Notebook: a nanobody against nucleoid-associated protein GX702_12770

The target is nucleoid-associated protein GX702_12770, from the Terrabacteria group.

Target sequence: MGSKGKRRFKAPKGPGGNMMRQLEELQNQMAQAQSSLEEETVTVSVGGGAITVVMSGTQELKSIKIQPEVVDPEDVEMLQDLIVAAIKEAQNKSQELAASKLGPLAGGIDIPGLF

Starting nanobody: QVQLQQSGGGLVQAGGSLRLSCAASGRTLRRYEVGWFRQAPGKEREFVGGILFRVGYTTYADSVRGRFTISRDDAKATVYLQMNSLKPEDTAVYYCATVLVAQLGDGGRGFNIWGQGTQVTVSS

In silico complex, binder last:
Amino acid sequence: MGSKGKRRFKAPKGPGGNMMRQLEELQNQMAQAQSSLEEETVTVSVGGGAITVVMSGTQELKSIKIQPEVVDPEDVEMLQDLIVAAIKEAQNKSQELAASKLGPLAGGIDIPGLF
Amino acid sequence: QVQLQQSGGGLVQAGGSLRLSCAASGRTLRRYEVGWFRQAPGKEREFVGGILFRVGYTTYADSVRGRFTISRDDAKATVYLQMNSLKPEDTAVYYCATVLVAQLGDGGRGFNIWGQGTQVTVSS
Repeated sequence: MGSKGKRRFKAPKGPGGNMMRQLEELQNQMAQAQSSLEEETVTVSVGGGAITVVMSGTQELKSIKIQPEVVDPEDVEMLQDLIVAAIKEAQNKSQELAASKLGPLAGGIDIPGLF
Repeated sequence: QVQLQQSGGGLVQAGGSLRLSCAASGRTLRRYEVGWFRQAPGKEREFVGGILFRVGYTTYADSVRGRFTISRDDAKATVYLQMNSLKPEDTAVYYCATVLVAQLGDGGRGFNIWGQGTQVTVSS
């Protein structure tokens, strides 16, 4: 059948080649998802908008907005508590965003060092 | 320990007004947010509004904004909910509750000290 001397593709089509391609495609999708998380943000408010924090999907703090009405020079500790609370909640929401973006890509395949 | 005693409430005709009170005993509310919640029969409890007691900063659910006003009396450690232009849909048991400001971001820790509840009934 075929003929002798016919130039063949040098790329093998065995089962190992398909698995390596699938792993490479998954790794590229994960890298792209991680890159998009750097640009995506969550916005969190505590105290009914007293403090608003914007944080990236990679846990980078982008901004803090403080309502002037909650700034009391005689009680700085309360302002500090509000800010800490806002940052903690933003970290939780950022982690949820990352999990929602990366979780489906990691499902069914064990990739060491991904998290 | 903070304990919350509620008062006010009752029966009122649509368009009427009521003022609810929530008084703390044993401690100041200085480091707390005080929230108002309500629960109608067969429905889930919903947030009505809240106040950062020390500074007086308030927020409201959209369903009551412009009709309800939260205020406080620092000397009496008391928070008030002034309810105006009441509708039959406002009929519920109303609760006040507190949470330490420092605990607002502690995932899963919400308001953890609750008043006993007071019935508000708005008739048509």

Every structure and every binding outcome below was computed by a structure prediction model that scores interfaces, and none was measured; residues are numbered sequentially along each chain.

The first variant, p.Arg31His/Ala102Arg, was built on the starting nanobody. Binder Arg31, in CDR1, formed a salt bridge with target Asp75, and binder Ala102, in CDR3, packed against target Asp81. The binder bearing p.Arg31His/Ala102Arg was predicted to outperform the running best, and it became the new one. His31 hydrogen-bonded to Asp75 and also lay against Asp75 and Met78, while Arg102 stayed on Asp81 and added a salt bridge to it. The flat imidazole may suit a spot that offers both an acid and a methionine, but the swaps came together and neither can be credited alone.

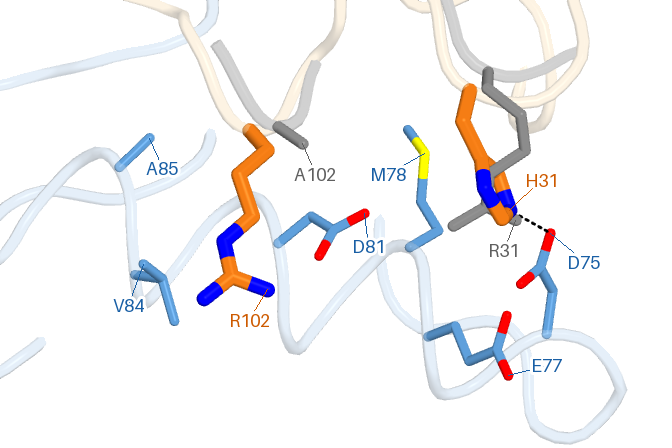
Close-up of p.Arg31His/Ala102Arg near target Asp75, Met78 and Asp81, with the old side chains gray, the new ones orange and the target's residues blue. The close-ups each come from a single predicted structure, whose polar contacts are dashed; the text follows the consensus of the predictions, so the two can differ.

Next came p.Leu52Phe/Arg54Lys, both in CDR2. Leu52 packed on target Met78 and Leu82; Arg54 held salt bridges to target Asp72 and Asp75 and rested on Met78. Our model estimated that p.Leu52Phe/Arg54Lys diminished binding, so the running best stayed. Lys54 kept all of Arg54's contacts. Phe52 reached Gly47 and Ala50 as well as Met78 and Leu82, while neighboring Tyr57 gained Gly48 and a hydrogen bond to Glu69 but came off Val70. The larger ring may have disturbed its neighbors, though this pair could not show which swap was at fault.

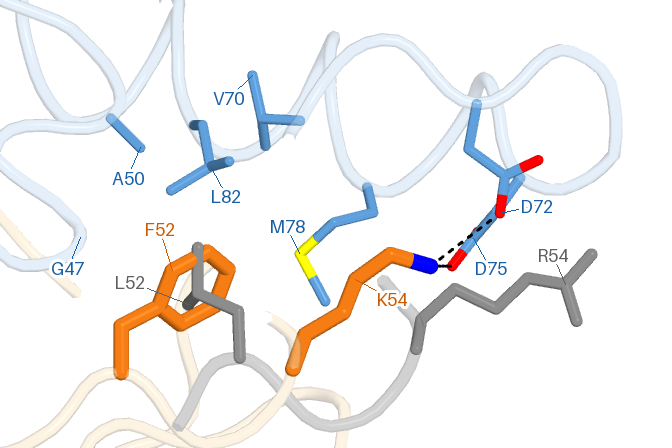
Close-up of p.Leu52Phe/Arg54Lys with target Gly47, Ala50, Asp72, Asp75, Met78 and Leu82.

The variant p.Leu52Phe tested the phenylalanine alone, again replacing a leucine seated on Met78 and Leu82. Swapped into the running best, the p.Leu52Phe change was predicted to impair binding to the target, and it was not kept. Phe52 made the same four contacts as before. Around it, His31 lost its hydrogen bond to Asp75, and both Val55 and Tyr57 lost their packing on Val70. The phenylalanine was thus enough by itself to lower the prediction, probably because its bulk cost more nearby than its added contacts returned.

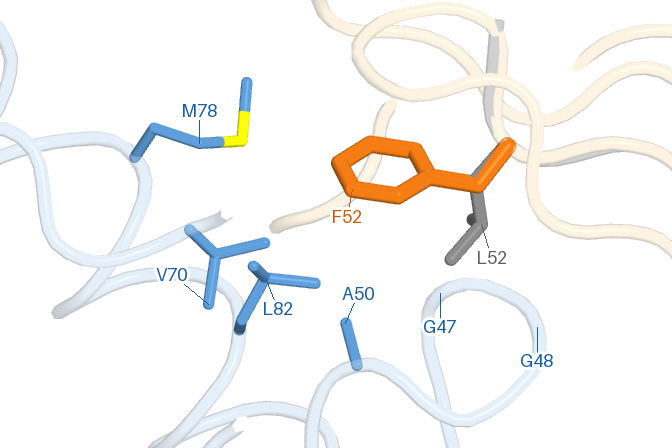
Close-up of p.Leu52Phe, the old binder laid onto the new pose, with target Gly47, Gly48, Ala50, Val70, Met78 and Leu82.

The variant p.Leu52Val went the other way in size, trimming the side chain that sat on Met78 and Leu82. Curator note: with p.Leu52Val in place, the binder was predicted to bind the target much worse, and the running best stood. The model could not place this binder on the target with any confidence, so there were no contacts to compare. Valine is shorter than leucine and may fill this greasy spot too poorly, but that rests on size alone.

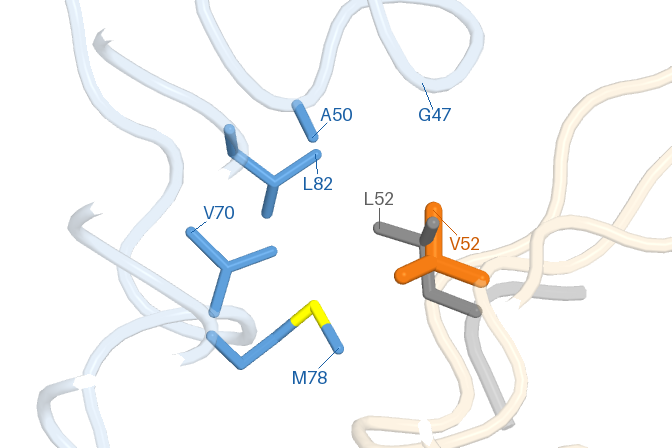
Close-up of p.Leu52Val with target Gly47, Ala50, Val70, Met78 and Leu82.

In p.Arg30Lys/Tyr57Met, Arg30 of CDR1 started with a salt bridge to target Asp75, and Tyr57 of CDR2 lay across target Gly49, Ala50, Gln67, Glu69 and Val70. Binding was evaluated computationally for p.Arg30Lys/Tyr57Met, which neither helped nor hurt it; the running best was unchanged. Lys30 made only marginal contact with Asp75 and Met78, and Met57 kept just Ala50 and Gln67. Methionine is still nonpolar and flexible, which may have softened the change, but the contacts do not explain why so much could be lost at no predicted cost.

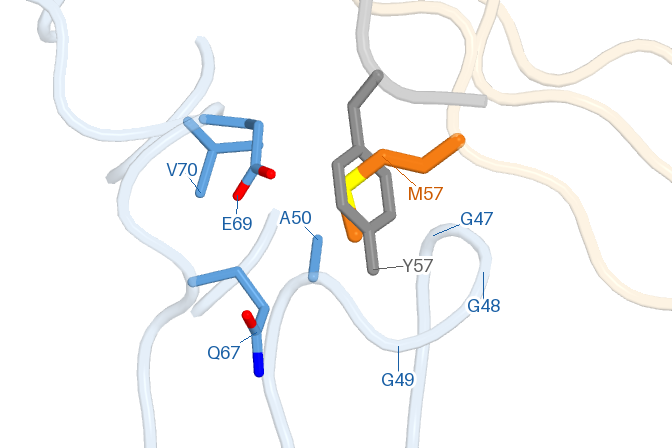
Close-up of p.Tyr57Met with target Gly49, Ala50, Gln67, Glu69 and Val70.

The variant p.Leu52Val/Leu104Ile returned to valine at 52 and added a swap in CDR3, where Leu104 packed on target Val46. What p.Leu52Val/Leu104Ile produced, where the target is concerned, was weaker predicted binding, and it was set aside. Val52 was placed on Gly47, Met78 and Leu82, and Ile104 moved to Ala85. Glu33 gained packing on Gly47 and Thr59 a hydrogen bond to the backbone of Gly48, but Arg30 lost its salt bridge to Asp75, His31 its hydrogen bond there, and Arg54 its bridge to Asp72. Weaker polar contacts with the acids may account for the drop; the share owed to Ile104 is unknown.

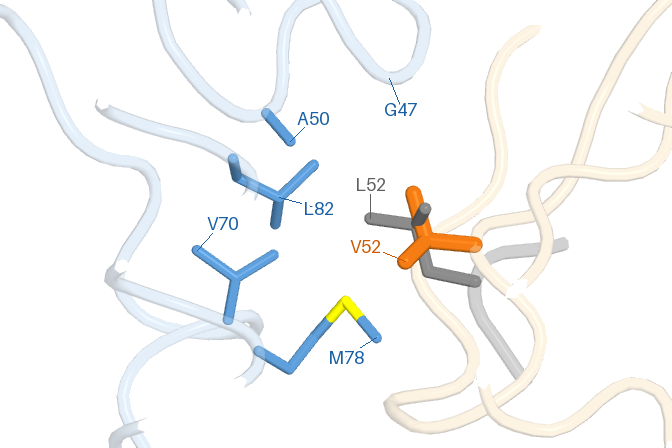
Close-up of p.Leu52Val, from the variant that also carried p.Leu104Ile, with target Gly47, Met78 and Leu82.

In p.Tyr57Phe/Thr59Asn, Tyr57 covered the same five residues, Gly49 through Val70, and Thr59 touched target Gly48. The binder bearing p.Tyr57Phe/Thr59Asn was predicted to outperform the running best and replaced it. Phe57 kept all five contacts, Asn59 stayed on Gly48, and His31 now also packed on Glu77. No hydrogen bond from Tyr57 had been seen in the running best, so losing its hydroxyl may have cost little on this largely nonpolar patch. The two swaps were not separated.

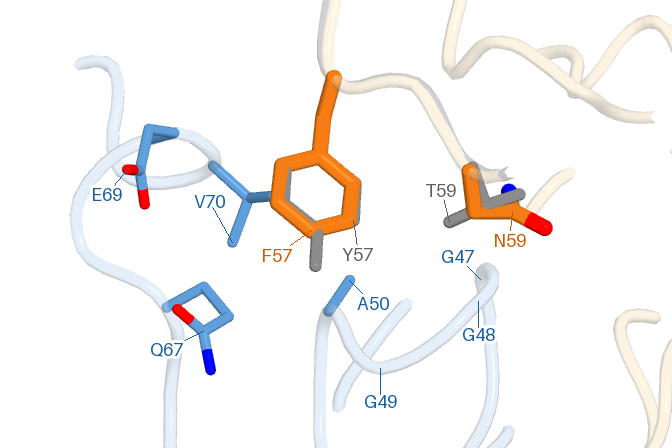
Close-up of p.Tyr57Phe/Thr59Asn with target Gly48, Gly49, Ala50, Gln67, Glu69 and Val70.

The variant p.His31Arg/Asn59Thr put back the starting residues at both positions. His31 had been hydrogen-bonded to Asp75 and packed on Asp75, Glu77 and Met78; Asn59 lay on Gly48. Our model estimated that p.His31Arg/Asn59Thr diminished binding, so His31 and Asn59 remained. Arg31 formed salt bridges with Asp75 and Glu77 but no longer packed on Met78, Thr59 kept Gly48, and Arg54 lost its packing on Asp75. Extra charge pairing may not have made up for the lost packing, although Thr59 could share the blame.

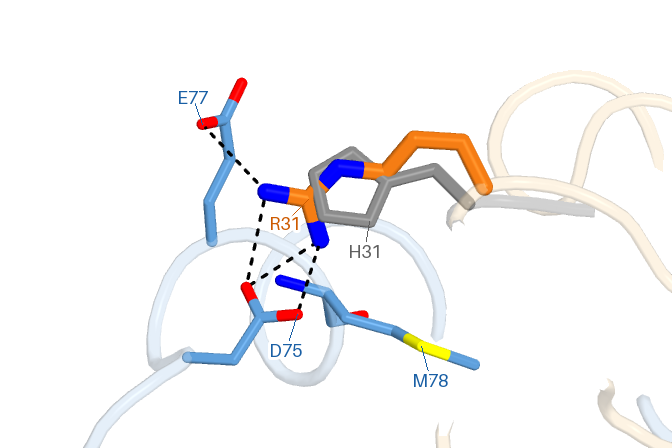
Close-up of p.His31Arg, from the variant that also carried p.Asn59Thr, with target Asp75, Glu77 and Met78.

In p.Arg102Gln/Arg109Tyr, both positions were in CDR3: Arg102 packed on target Asp81, and Arg109 held a salt bridge to target Glu89. Swapped into the running best, the p.Arg102Gln/Arg109Tyr change was not predicted to alter binding to the target, and it was not carried forward. Gln102 still packed on Asp81, while Tyr109 found no steady partner. The charges at these two positions may therefore add little overall, unless one swap masked the other.

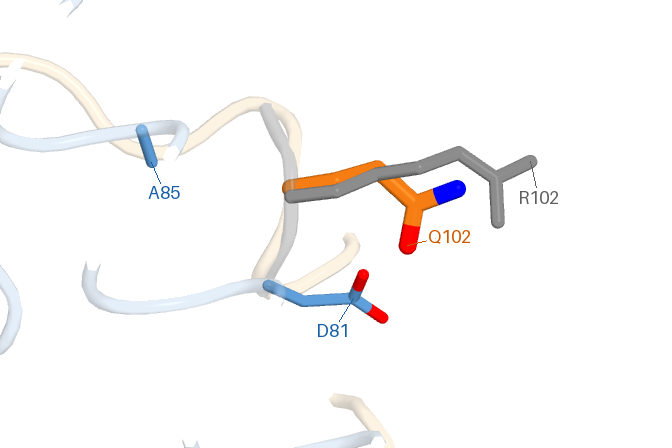
Close-up of p.Arg102Gln, from the variant that also carried p.Arg109Tyr, with target Asp81 and Ala85.

The variant p.Arg102Lys changed the Asp81-facing arginine by itself. Curator note: with p.Arg102Lys in place, the binder was predicted to bind the target about the same, and Arg102 was retained. Lys102 also packed on Asp81, and the only loss was Arg54's packing on Asp75. Lysine keeps the positive charge and a long chain, which may be why little changed.

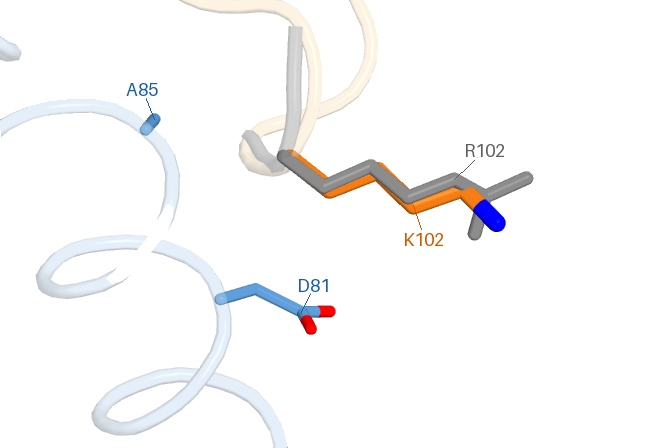
Close-up of p.Arg102Lys with target Asp81 and Ala85.

In p.Arg54Lys/Phe57Trp, Arg54 bridged Asp72 and Asp75 and packed on Asp75 and Met78, while Phe57 covered Gly49, Ala50, Gln67, Glu69 and Val70. Binding was evaluated computationally for p.Arg54Lys/Phe57Trp, which neither helped nor hurt it, so the running best held. Lys54 kept both bridges and Met78. Trp57 kept all five contacts and added hydrogen bonds to the backbone of Gly47 and Gly48. One swap preserved the charge and the other the aromatic character, which may explain the even result.

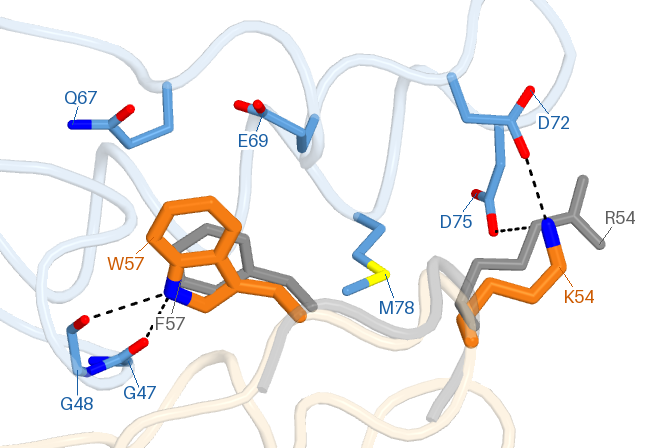
Close-up of p.Arg54Lys/Phe57Trp with target Gly47, Gly48, Gln67, Glu69, Asp72, Asp75 and Met78.

The variant p.Phe57Leu exchanged the ring on that five-residue patch for a branched aliphatic chain. What p.Phe57Leu produced, where the target is concerned, was weaker predicted binding, and Phe57 stayed. Leu57 held only Ala50 and Gln67. Glu33 gained Gly47, but His31 came off Glu77 and Val55 off Val70. Leucine probably lacks the flat breadth to cover the whole patch.

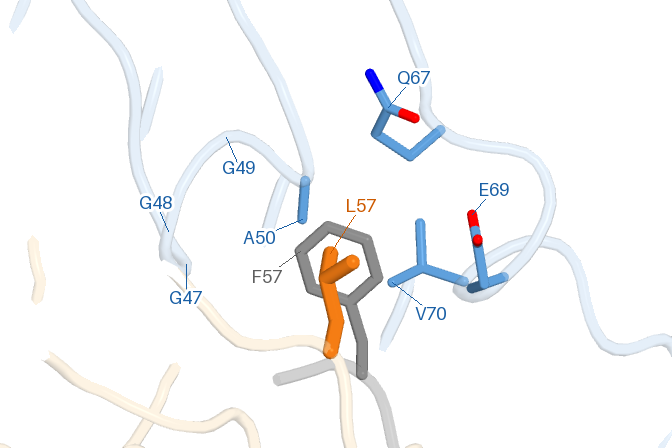
Close-up of p.Phe57Leu with target Gly49, Ala50, Gln67, Glu69 and Val70.

The variant p.Gly105Val addressed a CDR3 glycine that made only slight contact with target Glu89. The binder bearing p.Gly105Val was predicted to outperform the running best and took its place. Val105 packed on Glu89. Glycine has no side chain to offer, so the likely gain was simply added surface against the target.

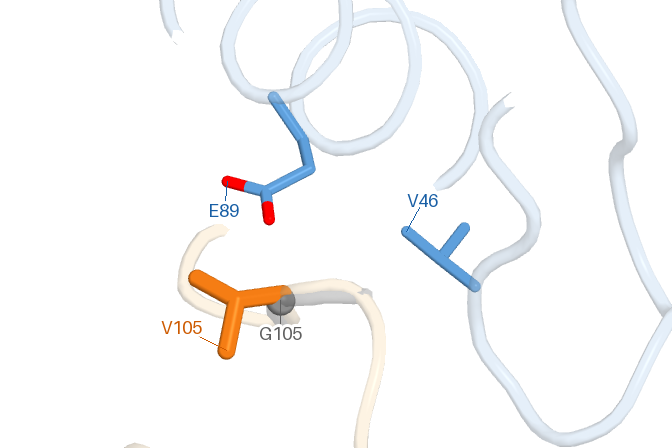
Close-up of p.Gly105Val with target Val46 and Glu89.

The variant p.Phe57Ile again tested a branched aliphatic in place of the ring spanning Gly49 to Val70. Our model estimated that p.Phe57Ile diminished binding, and it was dropped. Ile57 packed on Gly48 and Ala50 only, losing Gly49, Gln67, Glu69 and Val70. As with leucine, the smaller side chain probably covered too little.

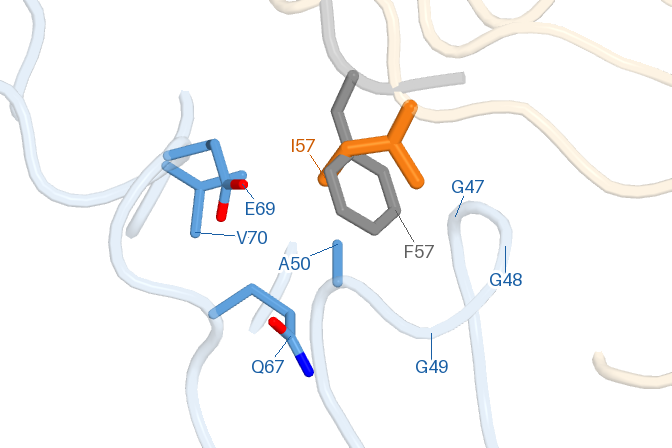
Close-up of p.Phe57Ile with target Gly48, Gly49, Ala50, Gln67, Glu69 and Val70.

In p.Val55Leu/Phe57Lys, Val55 packed on target Val70 and Met78, beside Phe57 on its usual patch. Swapped into the running best, the p.Val55Leu/Phe57Lys change was predicted to impair binding to the target severely, and it was rejected. Leu55 kept both contacts. Lys57 hydrogen-bonded to the backbone of Gly48 and packed on Ala50 and Glu69, but Gly49, Gln67 and Val70 were lost, as was His31's packing on Asp75 and Glu77. A charged chain is a poor stand-in for a ring on a nonpolar patch, though Leu55 was not tested apart from it.

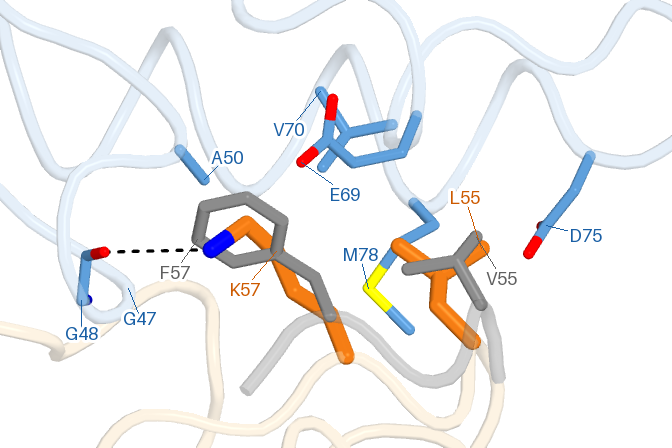
Close-up of p.Val55Leu/Phe57Lys with target Gly48, Ala50, Glu69, Val70 and Met78.

The variant p.Asp106Glu lengthened a CDR3 acid that packed on target Val44 and Glu89 and whose backbone hydrogen-bonded to Glu89. Curator note: with p.Asp106Glu in place, the binder was predicted to bind the target about the same, and Asp106 was kept. Glu106 preserved those contacts, and its side chain gained a hydrogen bond to the backbone of Ser45. It also brought like charge close to Glu89, and Leu104 lost Val46. The new hydrogen bond and the repulsion may have roughly cancelled.

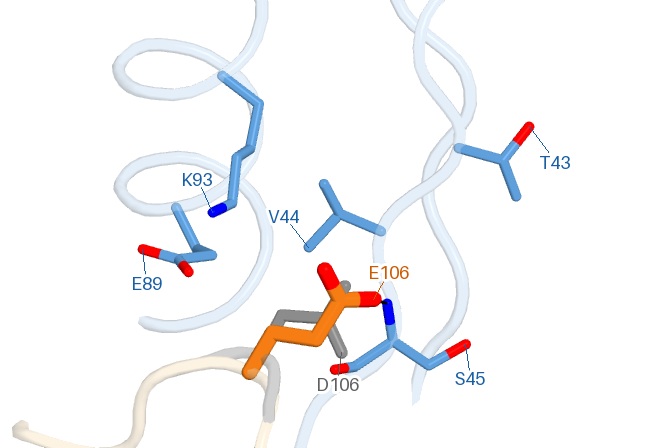
Close-up of p.Asp106Glu with target Val44, Ser45 and Glu89.

The overall best was therefore the variant that added p.Gly105Val to His31, Phe57, Asn59 and Arg102. It was predicted to bind far better than the starting nanobody, with moderate confidence in its modelled interface.

Final nanobody: QVQLQQSGGGLVQAGGSLRLSCAASGRTLRHYEVGWFRQAPGKEREFVGGILFRVGFTNYADSVRGRFTISRDDAKATVYLQMNSLKPEDTAVYYCATVLVRQLVDGGRGFNIWGQGTQVTVSS

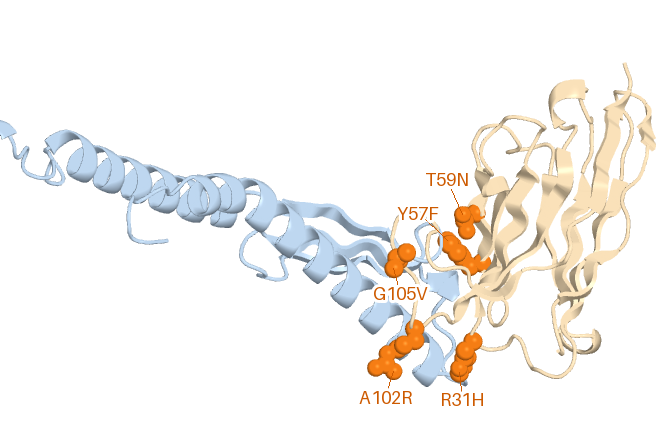
The whole final complex, target pale blue and binder pale orange, with the side chains that differ from the start shown as orange spheres.

For this target, the predictions favor a nonpolar CDR2 core flanked by groups that answer its acids. Position 52 wants leucine, facing Met78 and Leu82: phenylalanine alone was worse, and valine did poorly both alone and paired. Position 57 wants a broad aromatic ring over Gly49, Ala50, Gln67, Glu69 and Val70. Phenylalanine served well and tryptophan held level alongside Lys54, whereas leucine and isoleucine fell short; methionine matched the earlier tyrosine, but only alongside Lys30. Lysine at 57 is best avoided, with the doubt that Leu55 came with it.

Near Asp72 and Asp75, position 54 wants a positive charge, and lysine preserved the bridges. Histidine at 31 appears preferable to arginine, and asparagine at 59 to threonine, though neither was tested alone. In CDR3, valine at 105 is favored over glycine for its packing on Glu89. Position 102 is forgiving: arginine and lysine scored alike, and so did glutamine when paired with Tyr109. At 106, aspartate and glutamate were equivalent, so extra acid near Glu89 offers no predicted advantage. The broader lesson is to match shape on the nonpolar patch first, and not to count on additional charge pairs to repair a poor fit.